# Editing a minibinder against a MarR family regulator

How does a small protein grip a surface that is both oily and charged? Our target, a MarR family DNA-binding transcriptional regulator from Marinilactibacillus, mixes aromatic and aliphatic side chains with arginines, lysines and carboxylates. A binder must cover the greasy patches without stranding the charges beside them. Every structure and binding outcome here comes from computation rather than experiment.

The target, possibly one domain of the full protein: MDPRGTIGFELRELSILLIRYIEKEKAINNLEDIQSLQAWTLGYLYKNQHKTIFQKDIEREFSIRKSTTSNLVKRMKKNGFIEEKKGTQSDKRLKQLVLTEKAIAQIQAFKPYVHRLEEKITENINPQEIEQFKETLAKIKANLSC

The starting binder, 72 residues long: EDEDDEDTDEFMEFLFDSDGDFDFEDEEGDFSIRSMLMALLKLLAEQFLAYGDSDEIREAFKSTAKAAARAQ

Folding the sequences together gives this model.
Amino acid sequence: MDPRGTIGFELRELSILLIRYIEKEKAINNLEDIQSLQAWTLGYLYKNQHKTIFQKDIEREFSIRKSTTSNLVKRMKKNGFIEEKKGTQSDKRLKQLVLTEKAIAQIQAFKPYVHRLEEKITENINPQEIEQFKETLAKIKANLSC
Amino acid sequence: EDEDDEDTDEFMEFLFDSDGDFDFEDEEGDFSIRSMLMALLKLLAEQFLAYGDSDEIREAFKSTAKAAARAQ
Repeated sequence: MDPRGTIGFELRELSILLIRYIEKEKAINNLEDIQSLQAWTLGYLYKNQHKTIFQKDIEREFSIRKSTTSNLVKRMKKNGFIEEKKGTQSDKRLKQLVLTEKAIAQIQAFKPYVHRLEEKITENINPQEIEQFKETLAKIKANLSC
Repeated sequence: EDEDDEDTDEFMEFLFDSDGDFDFEDEEGDFSIRSMLMALLKLLAEQFLAYGDSDEIREAFKSTAKAAARAQ
């Protein structure tokens, strides 16, 4: 009748509350809402700043089609996250992808907000209770693992 | 070759179609499993940005994307 006492219901409620809290915090702090796949691409480019990365590398990393990747790159350029640089004459069709200063600043500015999420979740809760909760979650995950 | 096309991750393609330029999850206002999985993908991507590269976060993202595609 009323499932509010079940673990599944509580997990669903927590997930919704977490996402809405994060979006609220991003809006309050004027942090751009970064789409999931764009965020992954930013992380990949950030990790690989020491290399020359082409669109083809994105296609391979995420196992997505060239057309899908081209649309992703177009959107990330529009959002100001990446730039394309042309190669030499022989590499003219290869588009090197480079993070903008805006993208790097966004990555660095976003880190403290994610850390504050953990502080918010555990606010005014005894640390021993938090550790016990994590242990219980590990047991539940074990029960659900094949 | 042809196996390269087969190696295209249809679950990642699904994610792109679902998570394009629009805020997909909040406007639906429902409690679907698919909406929850899309919300988890967003959280995992943000954790990846904040904590850096982690095999655990990457694997969680990929498995969640597969689940979201199957919930369709």

Each trial edits the baseline, the best design so far, and is compared with it.

## G20R

Problem: Does the binder bind the target better with G20R, in its first helix?

Solution: Yes, better, by prediction. The binder's Gly20 only grazes target Gln35, and Arg20 finds no lasting partner, so contacts do not explain the gain. Replacing flexible glycine may steady the helix. G20R enters the baseline.

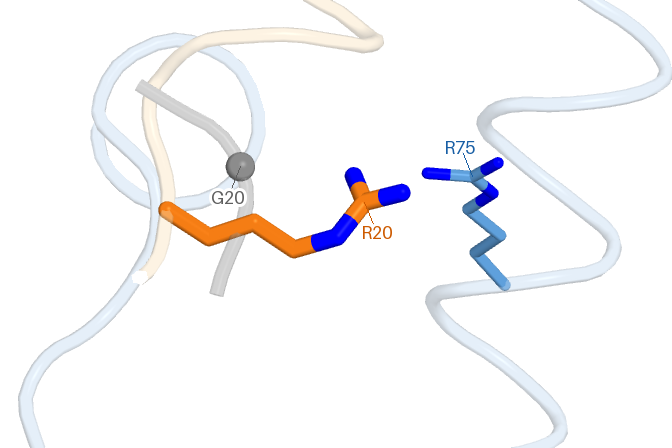
G20R near target Arg75, with the old binder overlaid on the new pose; close-ups show old side chains gray, new ones orange and target residues blue. Each close-up shows one of several predicted models, with close polar atoms joined by dashes; the discussion ignores those that don't recur across predictions.

## A45N

Problem: Does A45N, in the second helix, improve complementarity with the target?

Solution: No, predicted binding worsens greatly. The binder's Ala45 nestles against target Ser36, Ala39 and Trp40, whereas the variant cannot be placed reliably. A larger, polar amide probably does not fit where that methyl group sits.

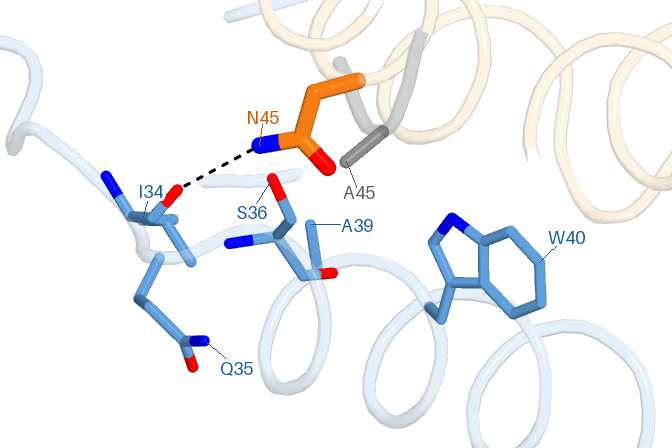
A45N beside target Ser36, Ala39 and Trp40.

## E46K

Problem: Does the E46K variant, altered in the second helix, gain or lose affinity?

Solution: It loses a great deal of predicted affinity. The binder's Glu46 forms a salt bridge with target Lys26 and rests against target Phe110. With lysine, no trustworthy binding arrangement emerges, plausibly because attraction to that target lysine becomes repulsion.

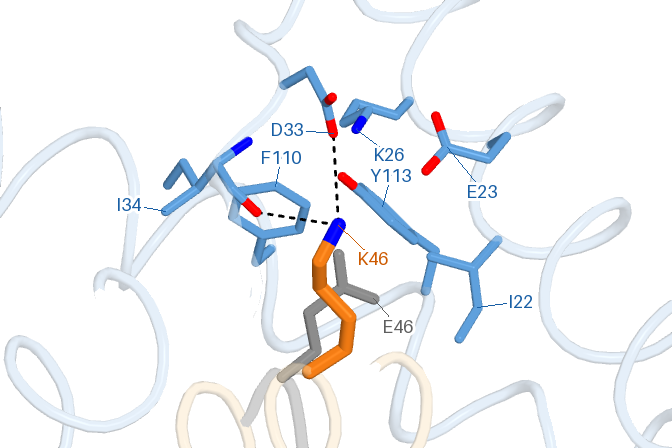
E46K near target Glu23, Lys26 and Phe110.

## K42A

Problem: Evaluate K42A, in the second helix: better binder, worse binder, or equivalent?

Solution: A worse binder, as modelled. The binder's Lys42 pairs with target Asp33, while alanine merely brushes target Ser36. The backbone hydrogen bond from binder Leu15 to target Gln35 also disappears. Losing the charge pair is the likely cost. The baseline keeps lysine.

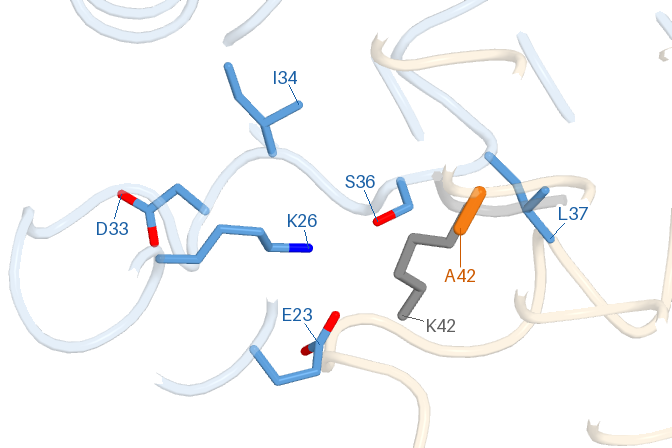
K42A near target Asp33 and Ser36.

## F16Q

Problem: Does F16Q, in the first helix, sacrifice binding strength?

Solution: No, predicted strength is roughly preserved. The binder's Phe16 lies against target Leu37, Asn71, Leu72 and Arg75. Glutamine gives up Leu37, keeps the others and adds hydrogen bonds involving Thr68 and Arg75. Meanwhile, binder Asp9 takes over from Glu13 at target Arg65 and Thr68. Polar bonds seem to offset the missing ring on this mixed patch, but the baseline keeps phenylalanine.

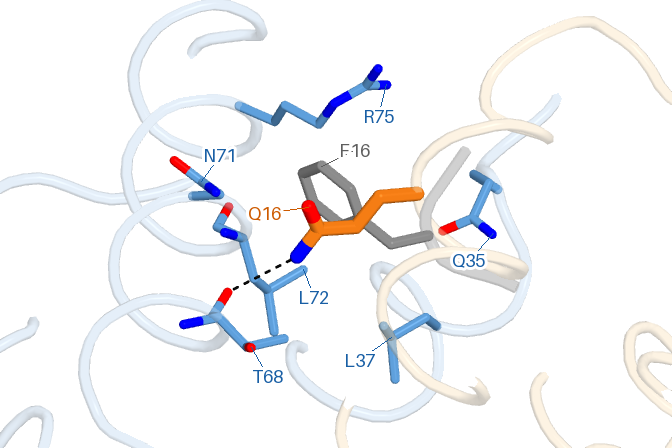
F16Q among target Leu37, Thr68, Asn71, Leu72 and Arg75.

## F16I+D19E+F31Y

Problem: Does F16I+D19E+F31Y, spanning the first helix and the following loop, damage binding?

Solution: It doesn't; predicted binding improves. The binder's Ile16 keeps phenylalanine's partners and adds target Thr68. Binder Glu19, longer than aspartate, stays against target Gln35 and hydrogen-bonds to target Ser36. Binder Tyr31 still covers target Ile16 and Ile19, adding a backbone hydrogen bond with target Arg12. The salt bridge to target Arg65 passes from binder Glu13 to Asp9. We cannot apportion the credit, and all three edits join the baseline.

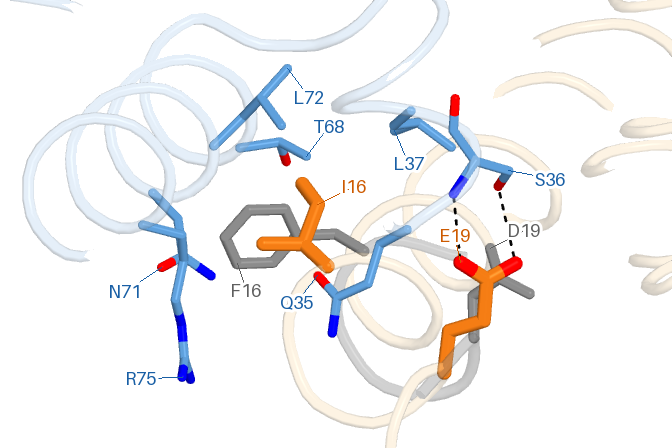
F16I and D19E with target Gln35, Ser36, Leu37, Thr68 and Leu72.

## G52E

Problem: Does the binder bind better with G52E, in the loop after its second helix?

Solution: Yes, the prediction is better. The binder's Gly52 skims target Lys47, and glutamate only skims Lys47 and Lys111. Nearby, binder Phe48 gains contact and a backbone hydrogen bond with target Lys47. Binder Leu49 trades target Phe110 for Gly43, and binder Tyr51 leaves target Val114. A resettled loop or loose attraction to the lysines might explain the gain. G52E is carried forward.

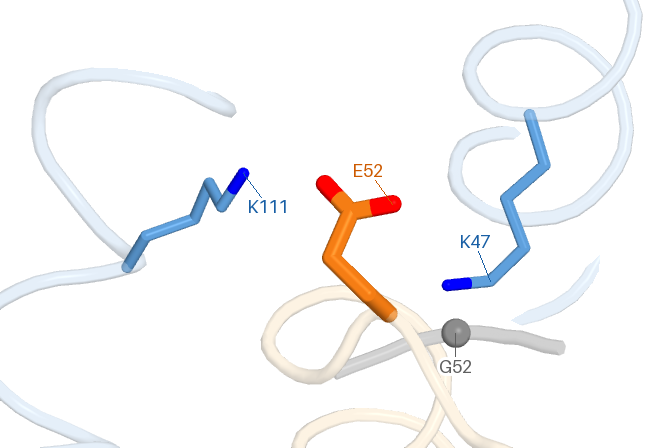
G52E near target Lys47 and Lys111.

## E6K+E46Q+E52G

Problem: Does E6K+E46Q+E52G improve complementarity at the interface?

Solution: No, computed binding worsens sharply. Binder position 6, in the first helix, hardly meets target Arg65 with either side chain. Binder Gln46 escapes a like charge at target Glu23 but loses the Lys26 salt bridge and close contact with Phe110. With glycine back at 52, binder Phe48 lets go of target Lys47. Both losses plausibly contribute, though neither is isolated here.

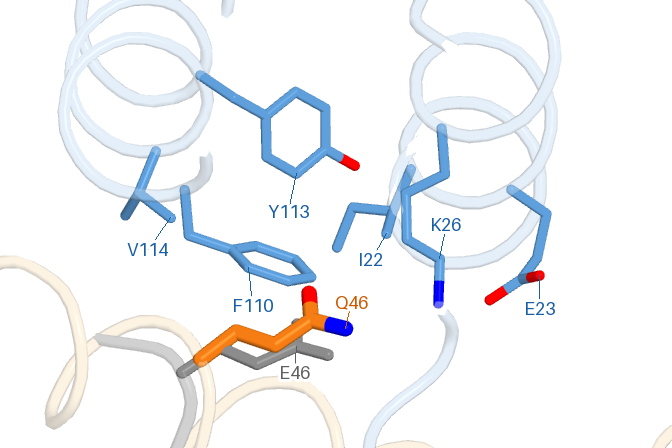
E46Q near target Glu23, Lys26 and Phe110.

## E6Q+A39E+E46D

Problem: Does the E6Q+A39E+E46D variant gain or lose affinity?

Solution: It loses heavily in predicted affinity. Binder Gln6 has no stable partner, while binder Asp46 retains both target Lys26 and Phe110. In the second helix, binder Ala39 sits against target Ile19, which its glutamate replacement scarcely contacts. Binder Ala45 also loses target Trp40. A carboxylate beside oily Ile19 is a reasonable suspect, but the other edits could share the blame.

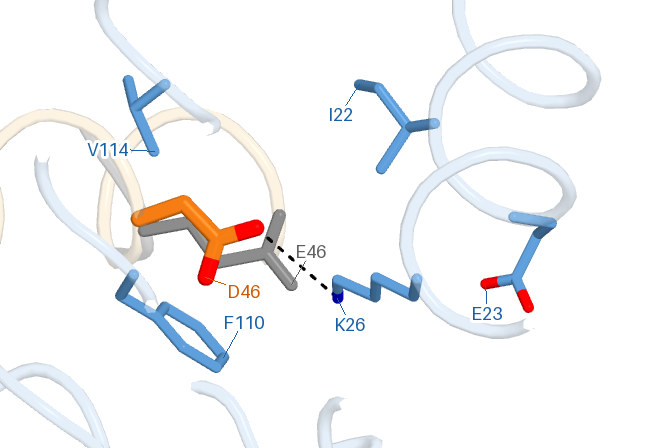
E46D near target Lys26 and Phe110.

## E6Q+E46Q+Y51R

Problem: Evaluate E6Q+E46Q+Y51R: better, worse, or equivalent?

Solution: A far worse binder by prediction, with no dependable placement on the target. The edits remove the charge that pairs binder Glu46 with target Lys26. They also replace the binder's loop residue Tyr51, which leans on target His115 and makes a backbone hydrogen bond with Lys47. Arginine may be unwelcome near target lysines, but we cannot separate these effects from that of peripheral E6Q.

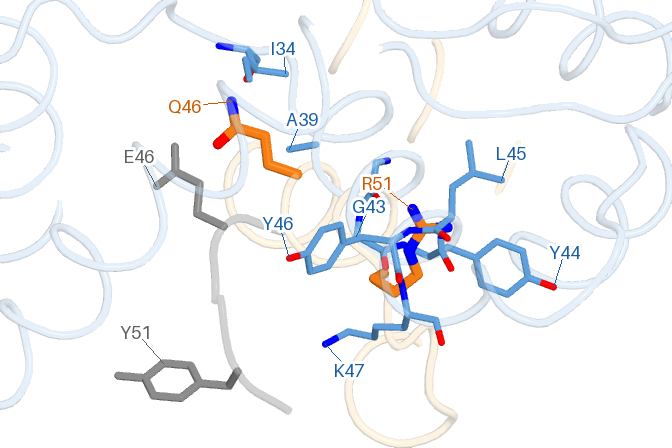
E46Q and Y51R, overlaid on the earlier design's pose, with target Leu42, Tyr44, Tyr46 and Lys47.

## L49M

Problem: Does L49M, late in the second helix, sacrifice binding strength?

Solution: No, modelled strength improves. The binder's Leu49 touches target Ala39, Gly43 and Ile107. Methionine keeps Ala39 and Ile107, leaves Gly43, and reaches Leu42 and Phe110. Binder Tyr51 regains target Val114, and binder Glu46 presses closer to target Lys26. A longer, unbranched side chain apparently fills this hydrophobic pocket better. L49M joins the baseline.

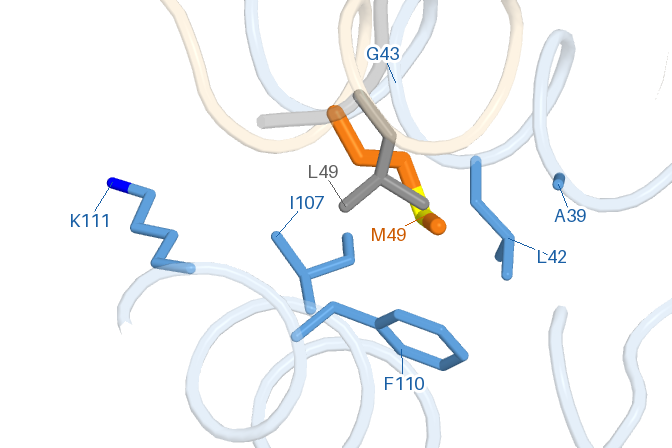
L49M among target Ala39, Leu42, Ile107 and Phe110.

## R58K

Problem: Assess whether R58K, in the third helix, damages binding.

Solution: It does; predicted binding suffers. Like the binder's Arg58, lysine lies against target Trp40 and forms a salt bridge with target Glu61, so the contacts leave the loss unexplained. Perhaps arginine's flat guanidinium group suits the tryptophan ring better. Arginine stays.

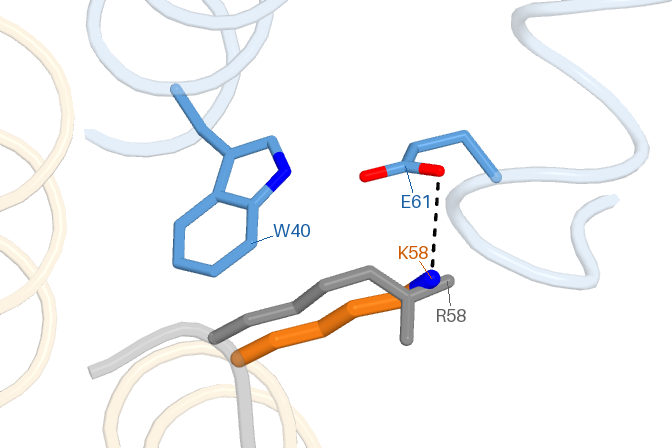
R58K beside target Trp40 and Glu61.

## R20A+E46I+S54T

Problem: Does the binder bind better with R20A+E46I+S54T?

Solution: No, worse, by prediction. Binder position 20 and loop position 54 have at most fleeting target contact, before or after. Binder Ile46 lies against target Phe110 and Val114 but gives up the Lys26 salt bridge. Added hydrophobic contact may not repay that loss, although the other edits could matter too. None is kept.

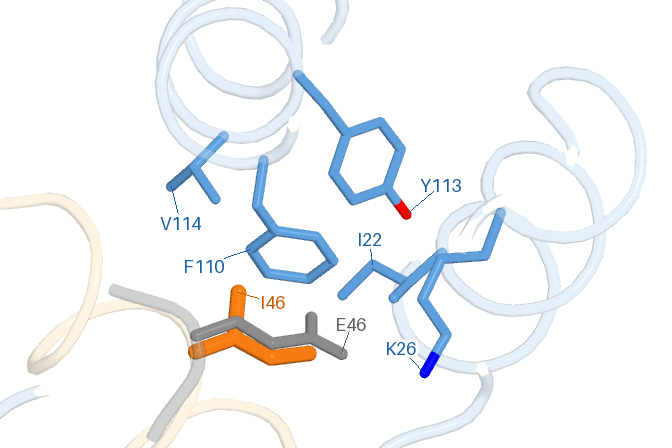
E46I near target Lys26, Phe110 and Val114.

## D17E

Problem: Does D17E, in the first helix, improve complementarity?

Solution: No, predicted binding is essentially unchanged. At binder position 17, either acid hydrogen-bonds to target Asn71 and pairs with target Arg75. The site seems able to absorb the extra methylene. The baseline retains aspartate.

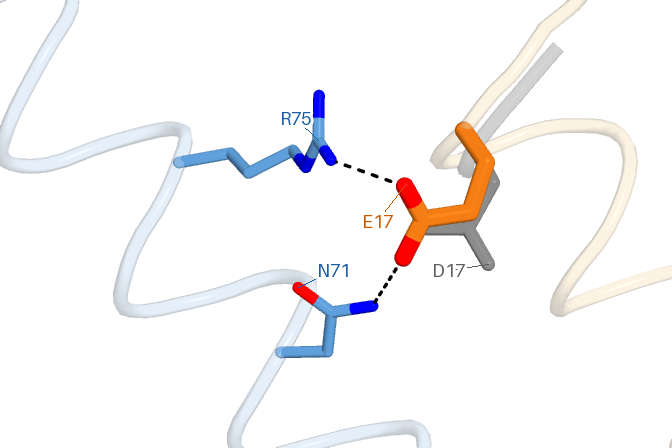
D17E beside target Asn71 and Arg75.

## R58E

Problem: Does the R58E variant gain or lose affinity?

Solution: It loses predicted affinity. Binder Glu58 still touches target Trp40, but arginine's salt bridge with target Glu61 becomes a meeting of like charges. Repulsion probably contributes. Since lysine also falls short, however, the preference seems to be for arginine itself, beyond its charge. The baseline stands.

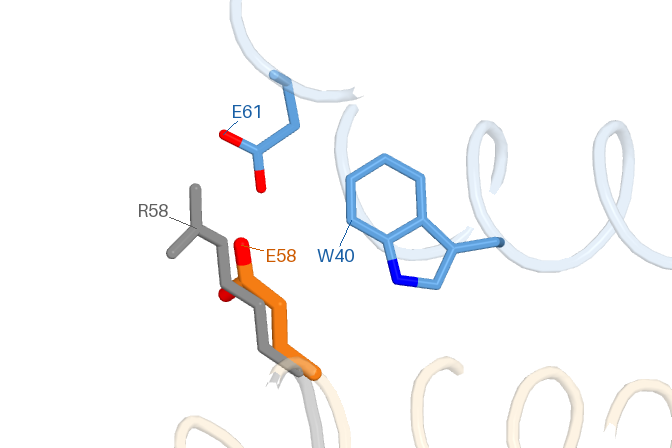
R58E beside target Trp40 and Glu61.

## I16T

Problem: Evaluate I16T: better, worse, or equivalent?

Solution: A much worse binder, as computed. Binder Thr16 keeps target Asn71 and Leu72 but loses isoleucine's contacts with Leu37, Thr68 and Arg75. Neighbors loosen too: binder Glu13, Leu15 and Asp17 release target Thr68, Leu37 and Asn71, respectively. Because polar glutamine matches phenylalanine here, threonine's short reach is a likelier cause than polarity alone.

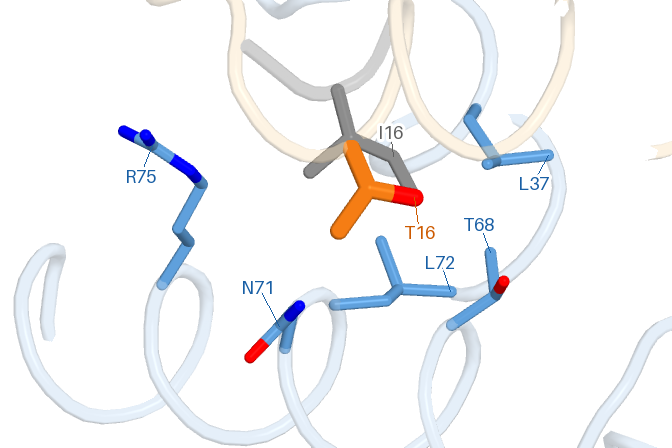
I16T among target Leu37, Thr68, Asn71, Leu72 and Arg75.

## L41P

Problem: Does L41P, midway along the second helix, sacrifice binding strength?

Solution: Yes, much predicted strength is sacrificed, and no credible complex emerges. The binder's Leu41 only grazes target Ser36, so lost contact explains little. Proline lacks a backbone amide hydrogen and probably disrupts the helix that presents binder Lys42, Ala45, Glu46 and Met49.

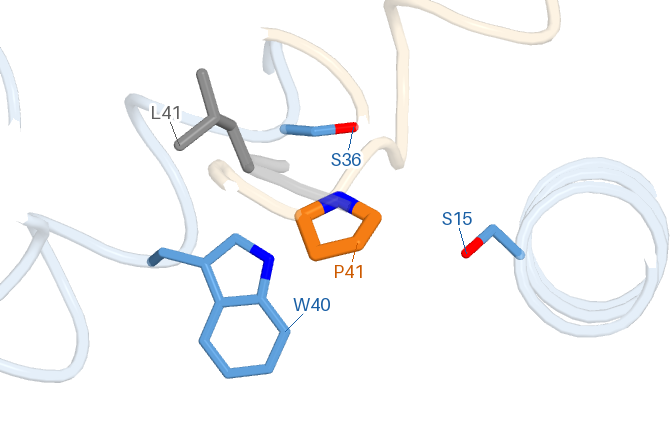
L41P near target Ser15, Ser36 and Trp40.

## A39L+F48I+R58K

Problem: Assess whether A39L+F48I+R58K damages binding.

Solution: It does; predicted binding suffers badly, and the binder's position becomes uncertain. Leucine may crowd target Ile19 where binder Ala39 fits. Isoleucine removes the ring of binder Phe48, which spreads across target Trp40, Gly43, Tyr44 and Lys47. R58K is unfavorable alone, but the shares of the other two edits are unknown. The baseline is unchanged.

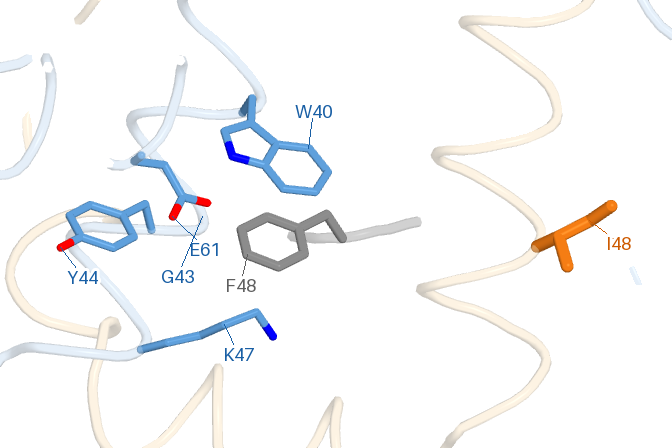
F48I, overlaid on the earlier design's pose, near target Trp40, Gly43, Tyr44 and Lys47.

## What this target wants

The best design carries F16I+D19E+G20R+F31Y+L49M+G52E. Its modelled interface is confident, and it is predicted to bind far better than the starting design.

Its sequence: EDEDDEDTDEFMEFLIDSERDFDFEDEEGDYSIRSMLMALLKLLAEQFMAYEDSDEIREAFKSTAKAAARAQ

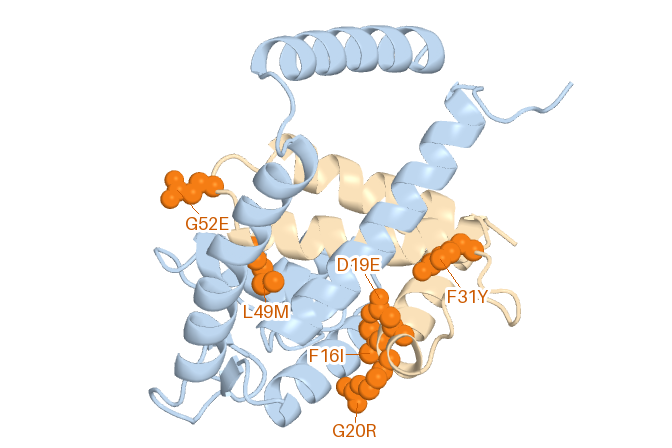
The final complex, with the target pale blue, the binder pale orange and side chains that differ from the start as orange spheres.

The predictions favor a hydrophobic center on the binder's second helix: methionine at 49 for the target's Leu42, Ile107 and Phe110 pocket, and small alanine at 45 against target Trp40. Binder Ala39 and Phe48 also look worth keeping, though they change only in combinations. On the first helix, position 16 seems to need enough bulk to span target Leu72 and its surroundings, as isoleucine does.

Around these, the predictions favor matched charges: binder Lys42 for target Asp33, binder Glu46 for target Lys26, binder Arg58 for target Glu61 and Trp40, and either acid at binder 17 for target Arg75. Binder Glu19 and Tyr31, adopted together with Ile16, anchor target Ser36 and the Arg12, Ile16 and Ile19 patch, respectively. Arginine at binder 20 and glutamate at 52 are preferred to glycine despite little direct contact.

The predictions argue against reversing the charge at binder 46 or 58, stripping it from 42, or substituting lysine at 58. They also disfavor asparagine at 45, a side chain as short as threonine at 16, and proline within the second helix.